Biochemist: The target is holo-[acyl-carrier-protein] synthase from a Planctomycetota bacterium.

Target sequence: MCLAARLVAPLMLCSAAMSLPLPADLPGIGVDLVDIARLVAALERGGPPLRDRMFTPAEQEECEGRPNPGMHYAARMAAKEAGMKVLGTGWTGGVGFQDFEVISDGRTAPKLRLHGQAAVVASRHGIREMRLSLSHTDTMAIAFVIGICAVGPGAGTDPGVESHSVEPAE

Starting minibinder: SEFEIKDVYRDGDDIVVEFKDFKVVIDKDLNARAELLSDKYSKVDIERFSKVYLVFAYDKKGNVAGFAPLFYDQLLALVQ

Here is the predicted structure of the unmutated complex.
């Protein structure tokens, strides 16, 4: 810990390292709820072309390997929507569902991997990674996504936060 | 069978997404409706998931003829 008490800037000469609050100009936090039955019905109406548009082959394989694929699809939809909210303003055409890939095997914590234009936009906004948590009821899936900004060269050399690459799950 | 967007423009506070044979109008409260521009389709349904809209058009036989996903924040960025 360095700075909770202080030093945030001022305090300006603050050489504090810590768990910093998200800056006001970052998208920050995204949350989304998806009605499982409604999403299942929509996927049935759109058929395989809609599933292929919304989910990567790996996501589909994981969902289809589960006892209740619909809930898992709904959770992934919620995650993609929450991730889009974290990107916020400034993103334009080219960001789509598959730019946000949920990596999960049901045994370890799920991860959100960015691809394509979403990864480009995230980098421009200083977002080094997105953390993901999922939950559900019998009828609703929820995803919570936090954008984590790197403590970059301009942010100082705080020991509490290190820049690092996103690592795949084991 | 994904529909191609022909144009996106602002009409007052609304965002209009135009396709060849129908359009989708999204108001500032994120409510969406469809208007047919021809008699090619029998109806267009819209399922909203937060800021994402899944649009389905039905042919005259009642089958789904195609779909389009719309992302509100991308549409908003296009018309700003």
């Amino acid at each position: 810990m360095c700075l909770a008490a202080r030093l945030v800037a001022p305090l300006m000469l603050c050489s504090a390292a810590m768990s910093l609050p998200l800056p006001a100009d970052l998208p920050g936090i995204g949350v989304d709820l998806v009605d499982i039955a409604r999403l299942v019905a929509a996927l049935e109406r759109g058929g395989p072309p809609l599933r292929d548009r919304m989910f990567t082959p790996a996501e589909q394989e994981e969902c289809e390997g589960r006892p209740n694929p619909g809930m898992h699809y709904a959770a992934r939809m919620a995650a993609k929507e929450a991730g889009m909210k974290v990107l916020g303003t400034g993103w334009t055409g080219g960001v789509g569902f598959q730019d946000f890939e949920v990596i999960s095997d049901g045994r370890t914590a799920p991860k959100l991997r960015l691809h394509g234009q979403a990864a480009v936009v995230a980098s421009r906004h200083g977002i080094r990674e997105m953390r993901l948590s999922l939950s559900h009821t019998d009828t609703m899936a929820i995803a919570f996504v936090i954008g984590i900004c790197a403590v970059g060269p301009g942010a100082g050399t705080d020991p509490g936060v290190e820049s690092h690459s996103v690592e795949p799950a084991e | 069978s994904e529909f191609e967007i022909k144009d996106v423009y602002r009409d007052g506070d609304d965002i209009v997404v135009e396709f060849k044979d129908f359009k989708v109008v999204i108001d500032k409260d994120l409510n969406a409706r469809a208007e047919l521009l021809s008699d090619k389709y029998s109806k267009v349904d819209i399922e909203r998931f937060s800021k994402v809209y899944l649009v389905f058009a039905y042919d005259k036989k009642g089958n789904v003829a195609g779909f389009a996903p719309l992302f509100y924040d991308q549409l908003l960025a296009l018309v700003q």

Structural biologist: All structures and outcomes here are computed predictions of the binding interface, not measurements.

Biochemist: What happens with the binder's glutamine 74 to leucine?

Structural biologist: This helix residue rests against the target's Trp91 and hydrogen-bonds to its Val95 backbone. The replacement is predicted to impair binding severely. No reliable pose emerges, perhaps because leucine's side chain cannot hydrogen-bond. The starting design remains the reference.

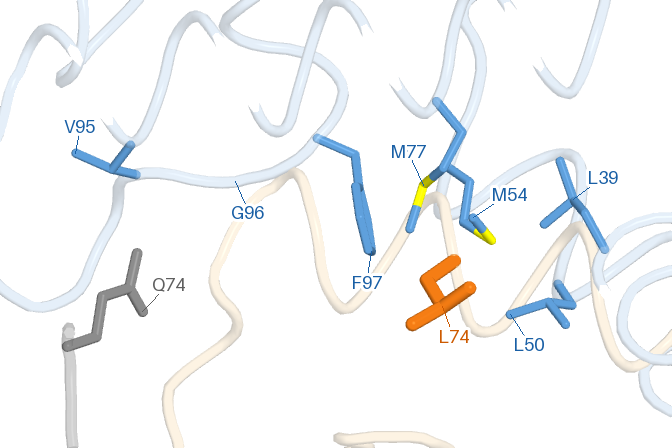
Glutamine 74 to leucine, overlaid on the reference pose, with the old side chain gray, the new one orange and target residues, including Val95 and Phe97, blue. These views use one predicted model apiece and draw its polar contacts as dashes; the text counts only contacts that most of the models share.

Biochemist: And lysine 28 to serine with lysine 51 to leucine?

Structural biologist: Both sit in loops: Lys28 has no steady target contact, and Lys51 grazes the target's Glu81. The pair comes out ahead in the prediction and becomes the reference. Contacts are essentially unchanged and do not explain why.

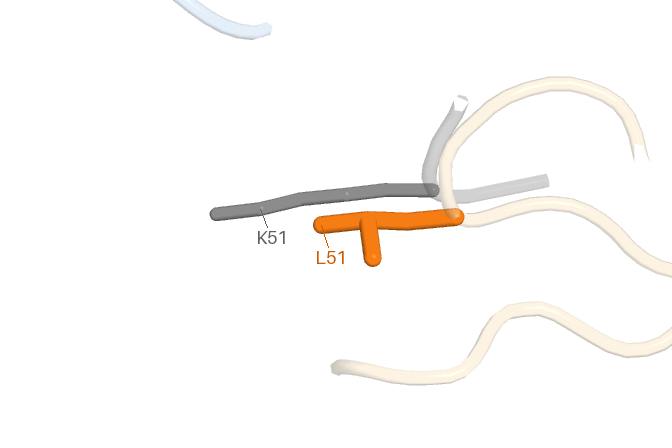
Lysine 51 to leucine, with no target residue near enough to draw.

Biochemist: What about aspartate 73 to asparagine?

Structural biologist: From the helix, Asp73 lies against the target's Gly90 and Trp91, hydrogen-bonding to the latter's backbone. This is a predicted gain, and is carried forward. Asn73 bonds to the target's Gly88 backbone and touches Thr89 and Trp91. Its amide can donate a hydrogen bond, which probably suits this loop's carbonyls.

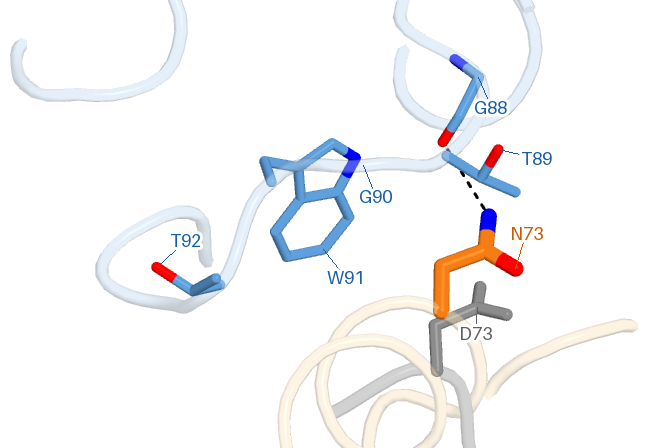
Aspartate 73 to asparagine beside target Gly88, Thr89 and Trp91.

Biochemist: Aspartate 45 to glutamate?

Structural biologist: Asp45, on a strand, just brushes the target's Arg45. The replacement is predicted to be tolerated, without advantage, so the reference stands. The longer acid still hardly reaches that arginine, although binder Tyr58 now contacts it.

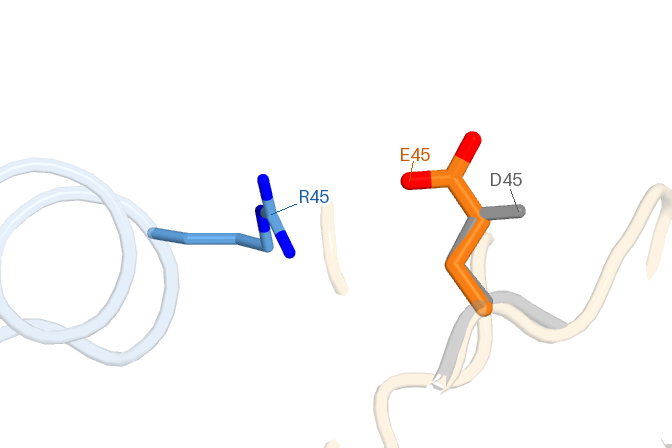
Aspartate 45 to glutamate near target Arg45.

Biochemist: How does glutamate 47 to leucine fare?

Structural biologist: Glu47, on the same strand, forms salt bridges with the target's Arg38 and Arg45. The calculation strongly disfavors the variant. Leucine touches the target's Ala42 instead, apparently poor compensation for the lost charge pairing.

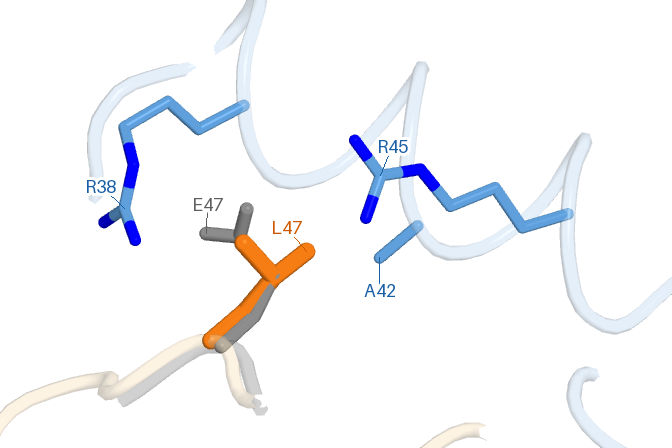
Glutamate 47 to leucine among target Arg38, Ala42 and Arg45.

Biochemist: And glutamate 47 to glutamine with arginine 48 to glutamate?

Structural biologist: Next to Glu47's salt bridges, Arg48 hydrogen-bonds through its backbone to the target's Arg38. The result is a predicted loss. That backbone bond survives, while Gln47 touches Arg38 and hydrogen-bonds to Arg45. Neutralizing position 47 plausibly hurts, but the replacements cannot be separated.

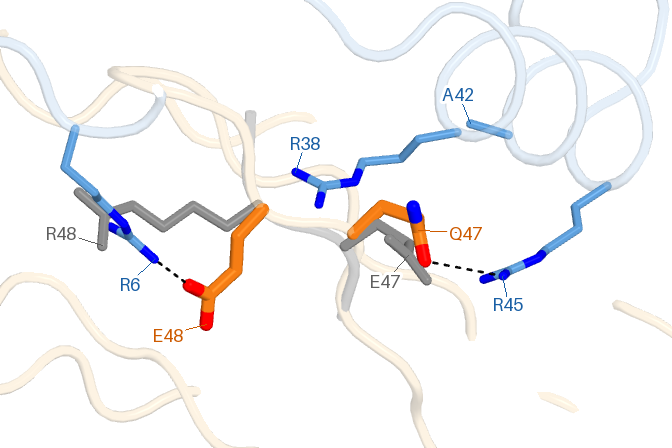
Glutamate 47 to glutamine and arginine 48 to glutamate near target Arg38 and Arg45.

Biochemist: What of glutamate 2 to leucine with phenylalanine 71 to valine?

Structural biologist: Glu2, in a loop, pairs with the target's Arg53; Phe71, on a strand, lies against its Met84, Gly96 and Phe97. This variant comes out behind in the prediction. Leu2 loses the salt bridge and the smaller Val71 misses Gly96; either could matter.

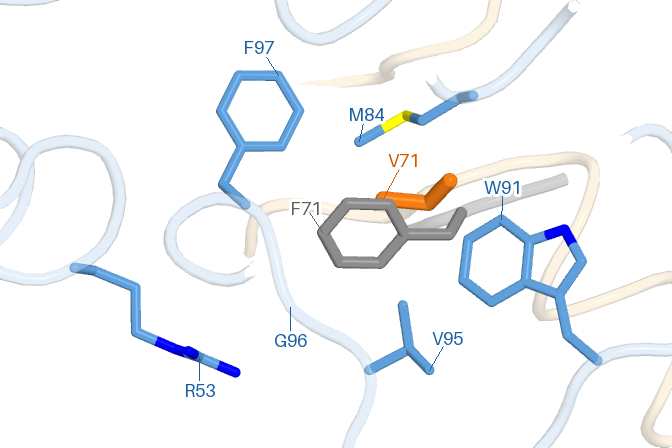
Phenylalanine 71 to valine near target Met84, Gly96 and Phe97.

Biochemist: Leucine 51 to isoleucine with glutamine 74 to glutamate?

Structural biologist: Leu51 skims the target's Glu81 and Lys85, while Gln74 meets its Trp91 and Gly93. The predicted loss is large. Ile51 now contacts the target's Trp91 and Phe97, and Glu74 pairs with Arg53. Such different partners suggest that the binder has shifted into a less suitable pose.

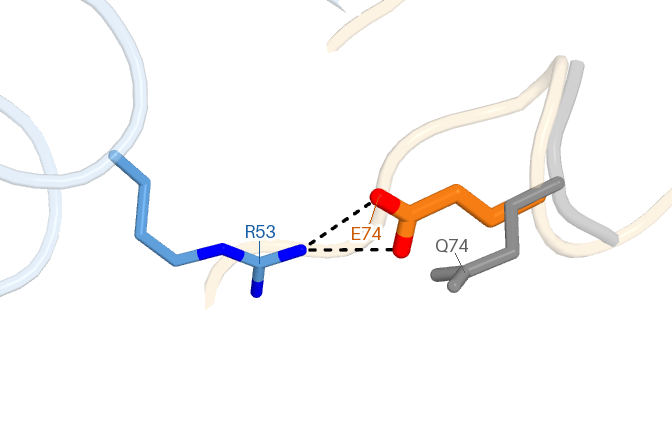
Glutamine 74 to glutamate near target Arg53, with the earlier binder overlaid on the new pose.

Biochemist: And glutamate 47 to leucine with asparagine 73 to valine?

Structural biologist: Glu47 holds the target's Arg38 and Arg45, and Asn73 bonds to its Gly88 backbone. The combination is predicted to be very damaging, with no dependable pose. Leu47 alone already carries a heavy penalty, so this says little about Val73.

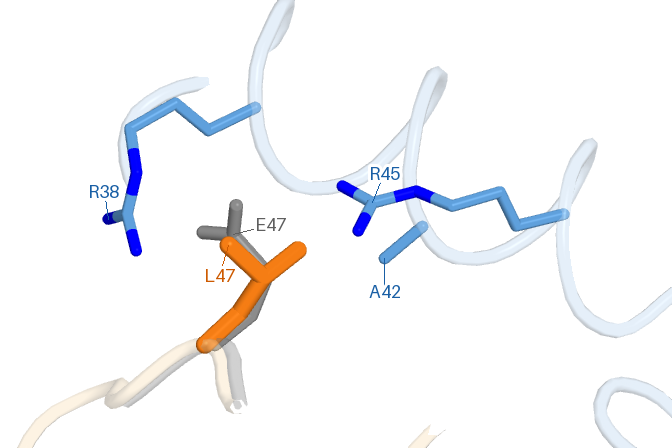
Glutamate 47 to leucine, overlaid on the reference pose, near target Arg38 and Arg45.

Biochemist: How about glutamate 2 to asparagine with phenylalanine 71 to tyrosine?

Structural biologist: Again, Glu2 engages the target's Arg53, and Phe71 its Met84, Gly96 and Phe97. The calculation disfavors this pair. Tyr71 keeps those partners and adds Trp91, but Asn2 scarcely reaches Arg53. The missing salt bridge is a likely cause, though the added hydroxyl could contribute.

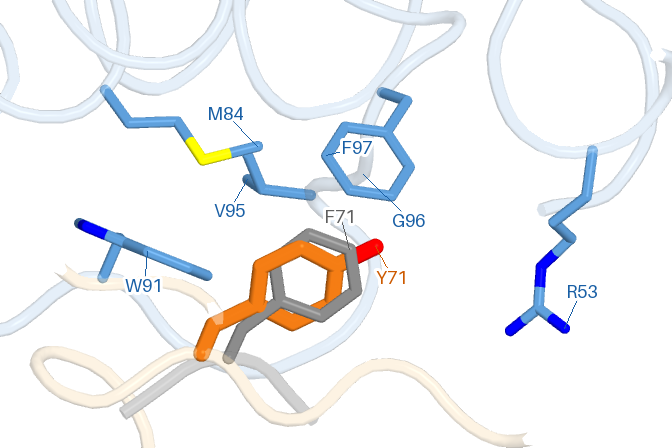
Phenylalanine 71 to tyrosine near target Met84, Trp91 and Phe97.

Biochemist: Phenylalanine 67 to valine?

Structural biologist: This strand residue covers Pro49, Leu50 and Arg53 on a target helix. The replacement is predicted to impair binding. Valine retains only Leu50 and seems too small for the patch, despite new contacts elsewhere.

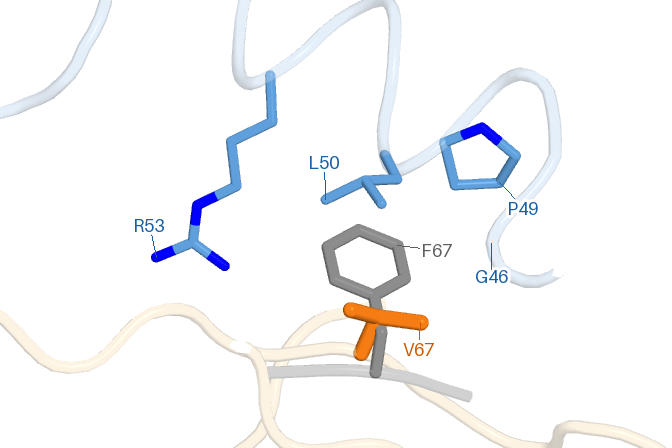
Phenylalanine 67 to valine facing target Pro49, Leu50 and Arg53.

Biochemist: What about glutamate 2 to proline with phenylalanine 71 to asparagine?

Structural biologist: These are the binder's links to the target's Arg53 and its Met84–Phe97 patch. The variant falls far behind in the prediction. Pro2 only grazes Arg53, and Asn71 only Met84. Losing charge pairing and hydrophobic packing together probably accounts for it.

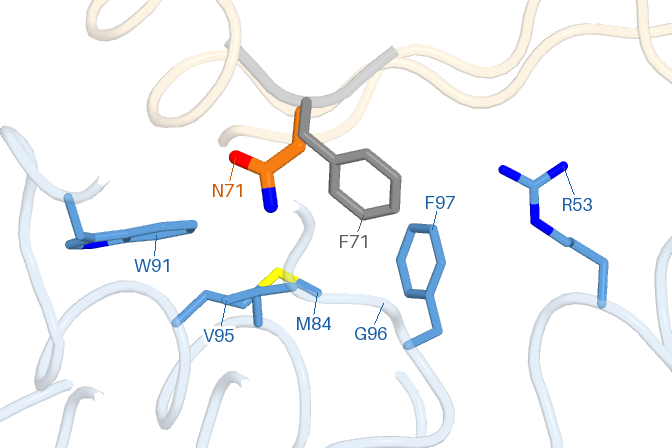
Phenylalanine 71 to asparagine near target Met84 and Phe97.

Biochemist: And aspartate 45 to glutamate with phenylalanine 71 to methionine?

Structural biologist: Asp45 brushes the target's Arg45, and Phe71 sits on its Met84, Gly96 and Phe97. Together the replacements are predicted to improve binding, giving a new reference. Glu45 now forms a salt bridge with Arg45, while Met71 keeps the ring's partners and adds Trp91. Glu45 alone makes no difference, so the gain probably comes from methionine's flexible hydrophobic chain or from the combination.

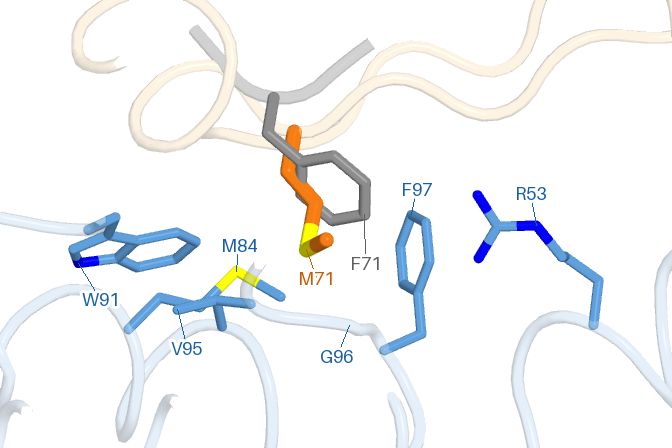
Phenylalanine 71 to methionine among target Met84, Trp91, Gly96 and Phe97.

Biochemist: Phenylalanine 49 to tyrosine with phenylalanine 67 to tyrosine?

Structural biologist: Phe49, on a strand, nestles against the target's Val34, Arg38, Leu39 and Met77; Phe67 now covers its Pro49 and Leu50. This is a predicted loss. Both rings keep their partners, and Tyr49 adds a hydrogen bond to the Arg38 backbone. However, binder Ser50 loses target Asp32, and binder Leu54 loses target Leu50. The hydroxyls may disturb these largely nonpolar sites.

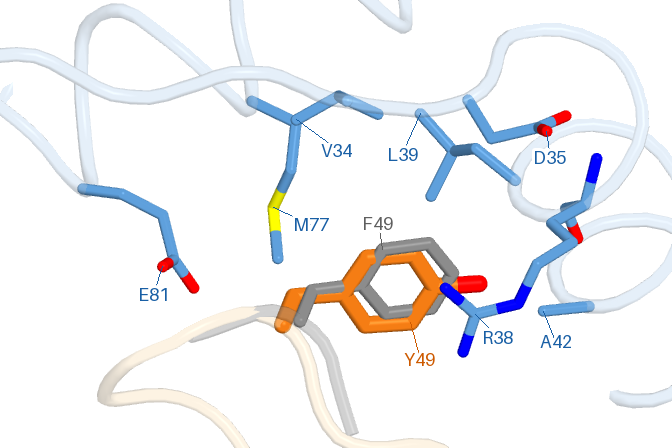
Phenylalanine 49 to tyrosine among target Val34, Arg38, Leu39 and Met77.

Biochemist: What of asparagine 73 to leucine with glutamine 74 to aspartate?

Structural biologist: Asn73 bonds to the target's backbone at Gly88, and Gln74 at Trp91 and Val95. The pair is disfavored by the calculation. Leu73 touches the target's Met84 and Trp91 but gives up the Gly88 bond; Asp74 bonds to Gly94 and Val95 while leaving Trp91. This loop may prefer neutral amides, though neither replacement is isolated.

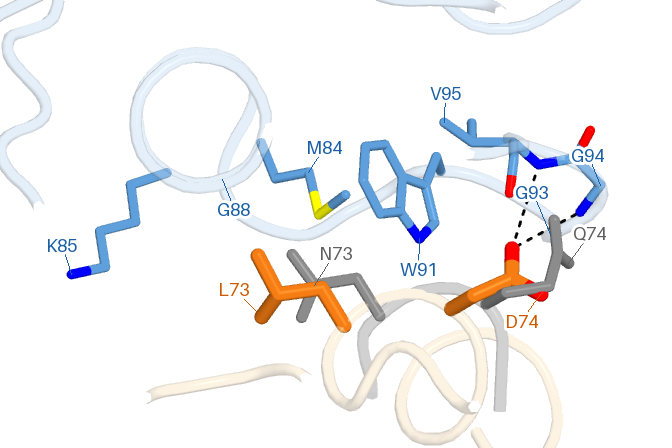
Asparagine 73 to leucine and glutamine 74 to aspartate near target Gly88, Trp91 and Val95.

Biochemist: And phenylalanine 49 to tyrosine with leucine 70 to phenylalanine?

Structural biologist: Phe49 occupies the target's Val34–Met77 patch, while Leu70, on a strand, hardly touches its Phe97. The variant is predicted to impair binding greatly. Tyr49 again bonds to the Arg38 backbone, and Phe70 remains peripheral. Binder Leu54 loses target Leu50, and binder Gln74 loses its Trp91 hydrogen bond and Gly94 contact. The added bulk may shift the packing, but the contacts do not explain so large a drop.

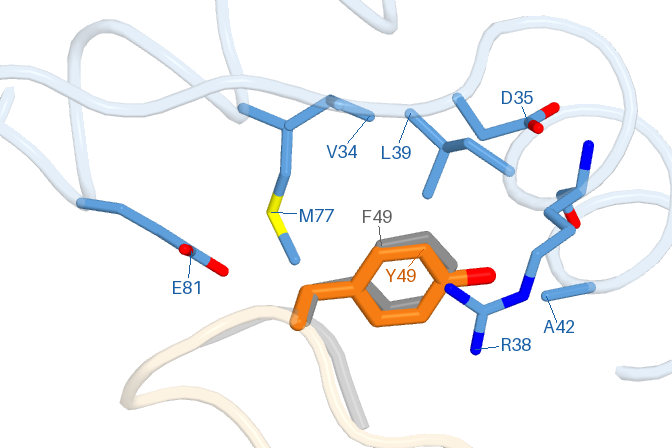
Phenylalanine 49 to tyrosine beside target Val34, Arg38 and Met77.

Biochemist: Which design is best overall?

Structural biologist: The one carrying Ser28, Glu45, Leu51, Met71 and Asn73. It comes out far ahead of the start in the prediction, with a confidently modelled interface.

Final sequence: SEFEIKDVYRDGDDIVVEFKDFKVVIDSDLNARAELLSDKYSKVEIERFSLVYLVFAYDKKGNVAGFAPLMYNQLLALVQ

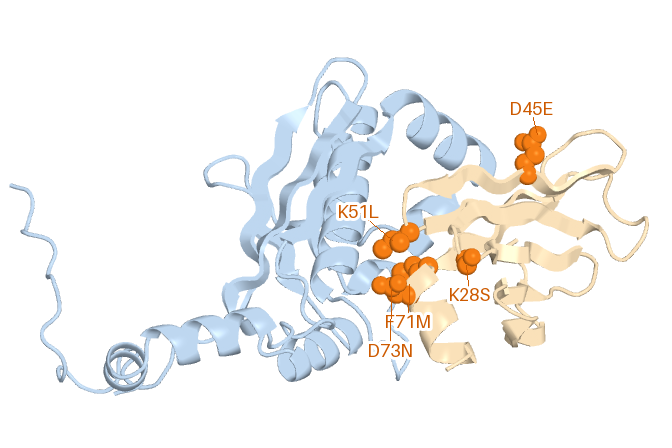
The final complex, with the target pale blue, the binder pale orange and side chains differing from the start as orange spheres.

Biochemist: What does this target want from a binder?

Structural biologist: The predictions favor acids facing its arginines, most clearly binder Glu47 against Arg38 and Arg45, with support from Glu2 at Arg53 and Glu45 at Arg45.

They also favor hydrophobic strands, with Phe49 against the target's Val34, Leu39 and Met77, Phe67 over its Pro49 and Leu50, and Met71 among its Met84, Trp91 and Phe97. Binder Val52, Leu54, Phe56 and Pro69 extend that surface, although none is varied here. Along the target's Gly88–Val95 loop, the preferred partners are the neutral amides Asn73 and Gln74, which hydrogen-bond to its backbone.

The calculation argues against leucine at binder position 47 or 74, and valine at 67. Less certainly, because they appear only in pairs, it disfavors uncharged residues at 2, tyrosine at 49, valine or asparagine at 71, and acids at 74.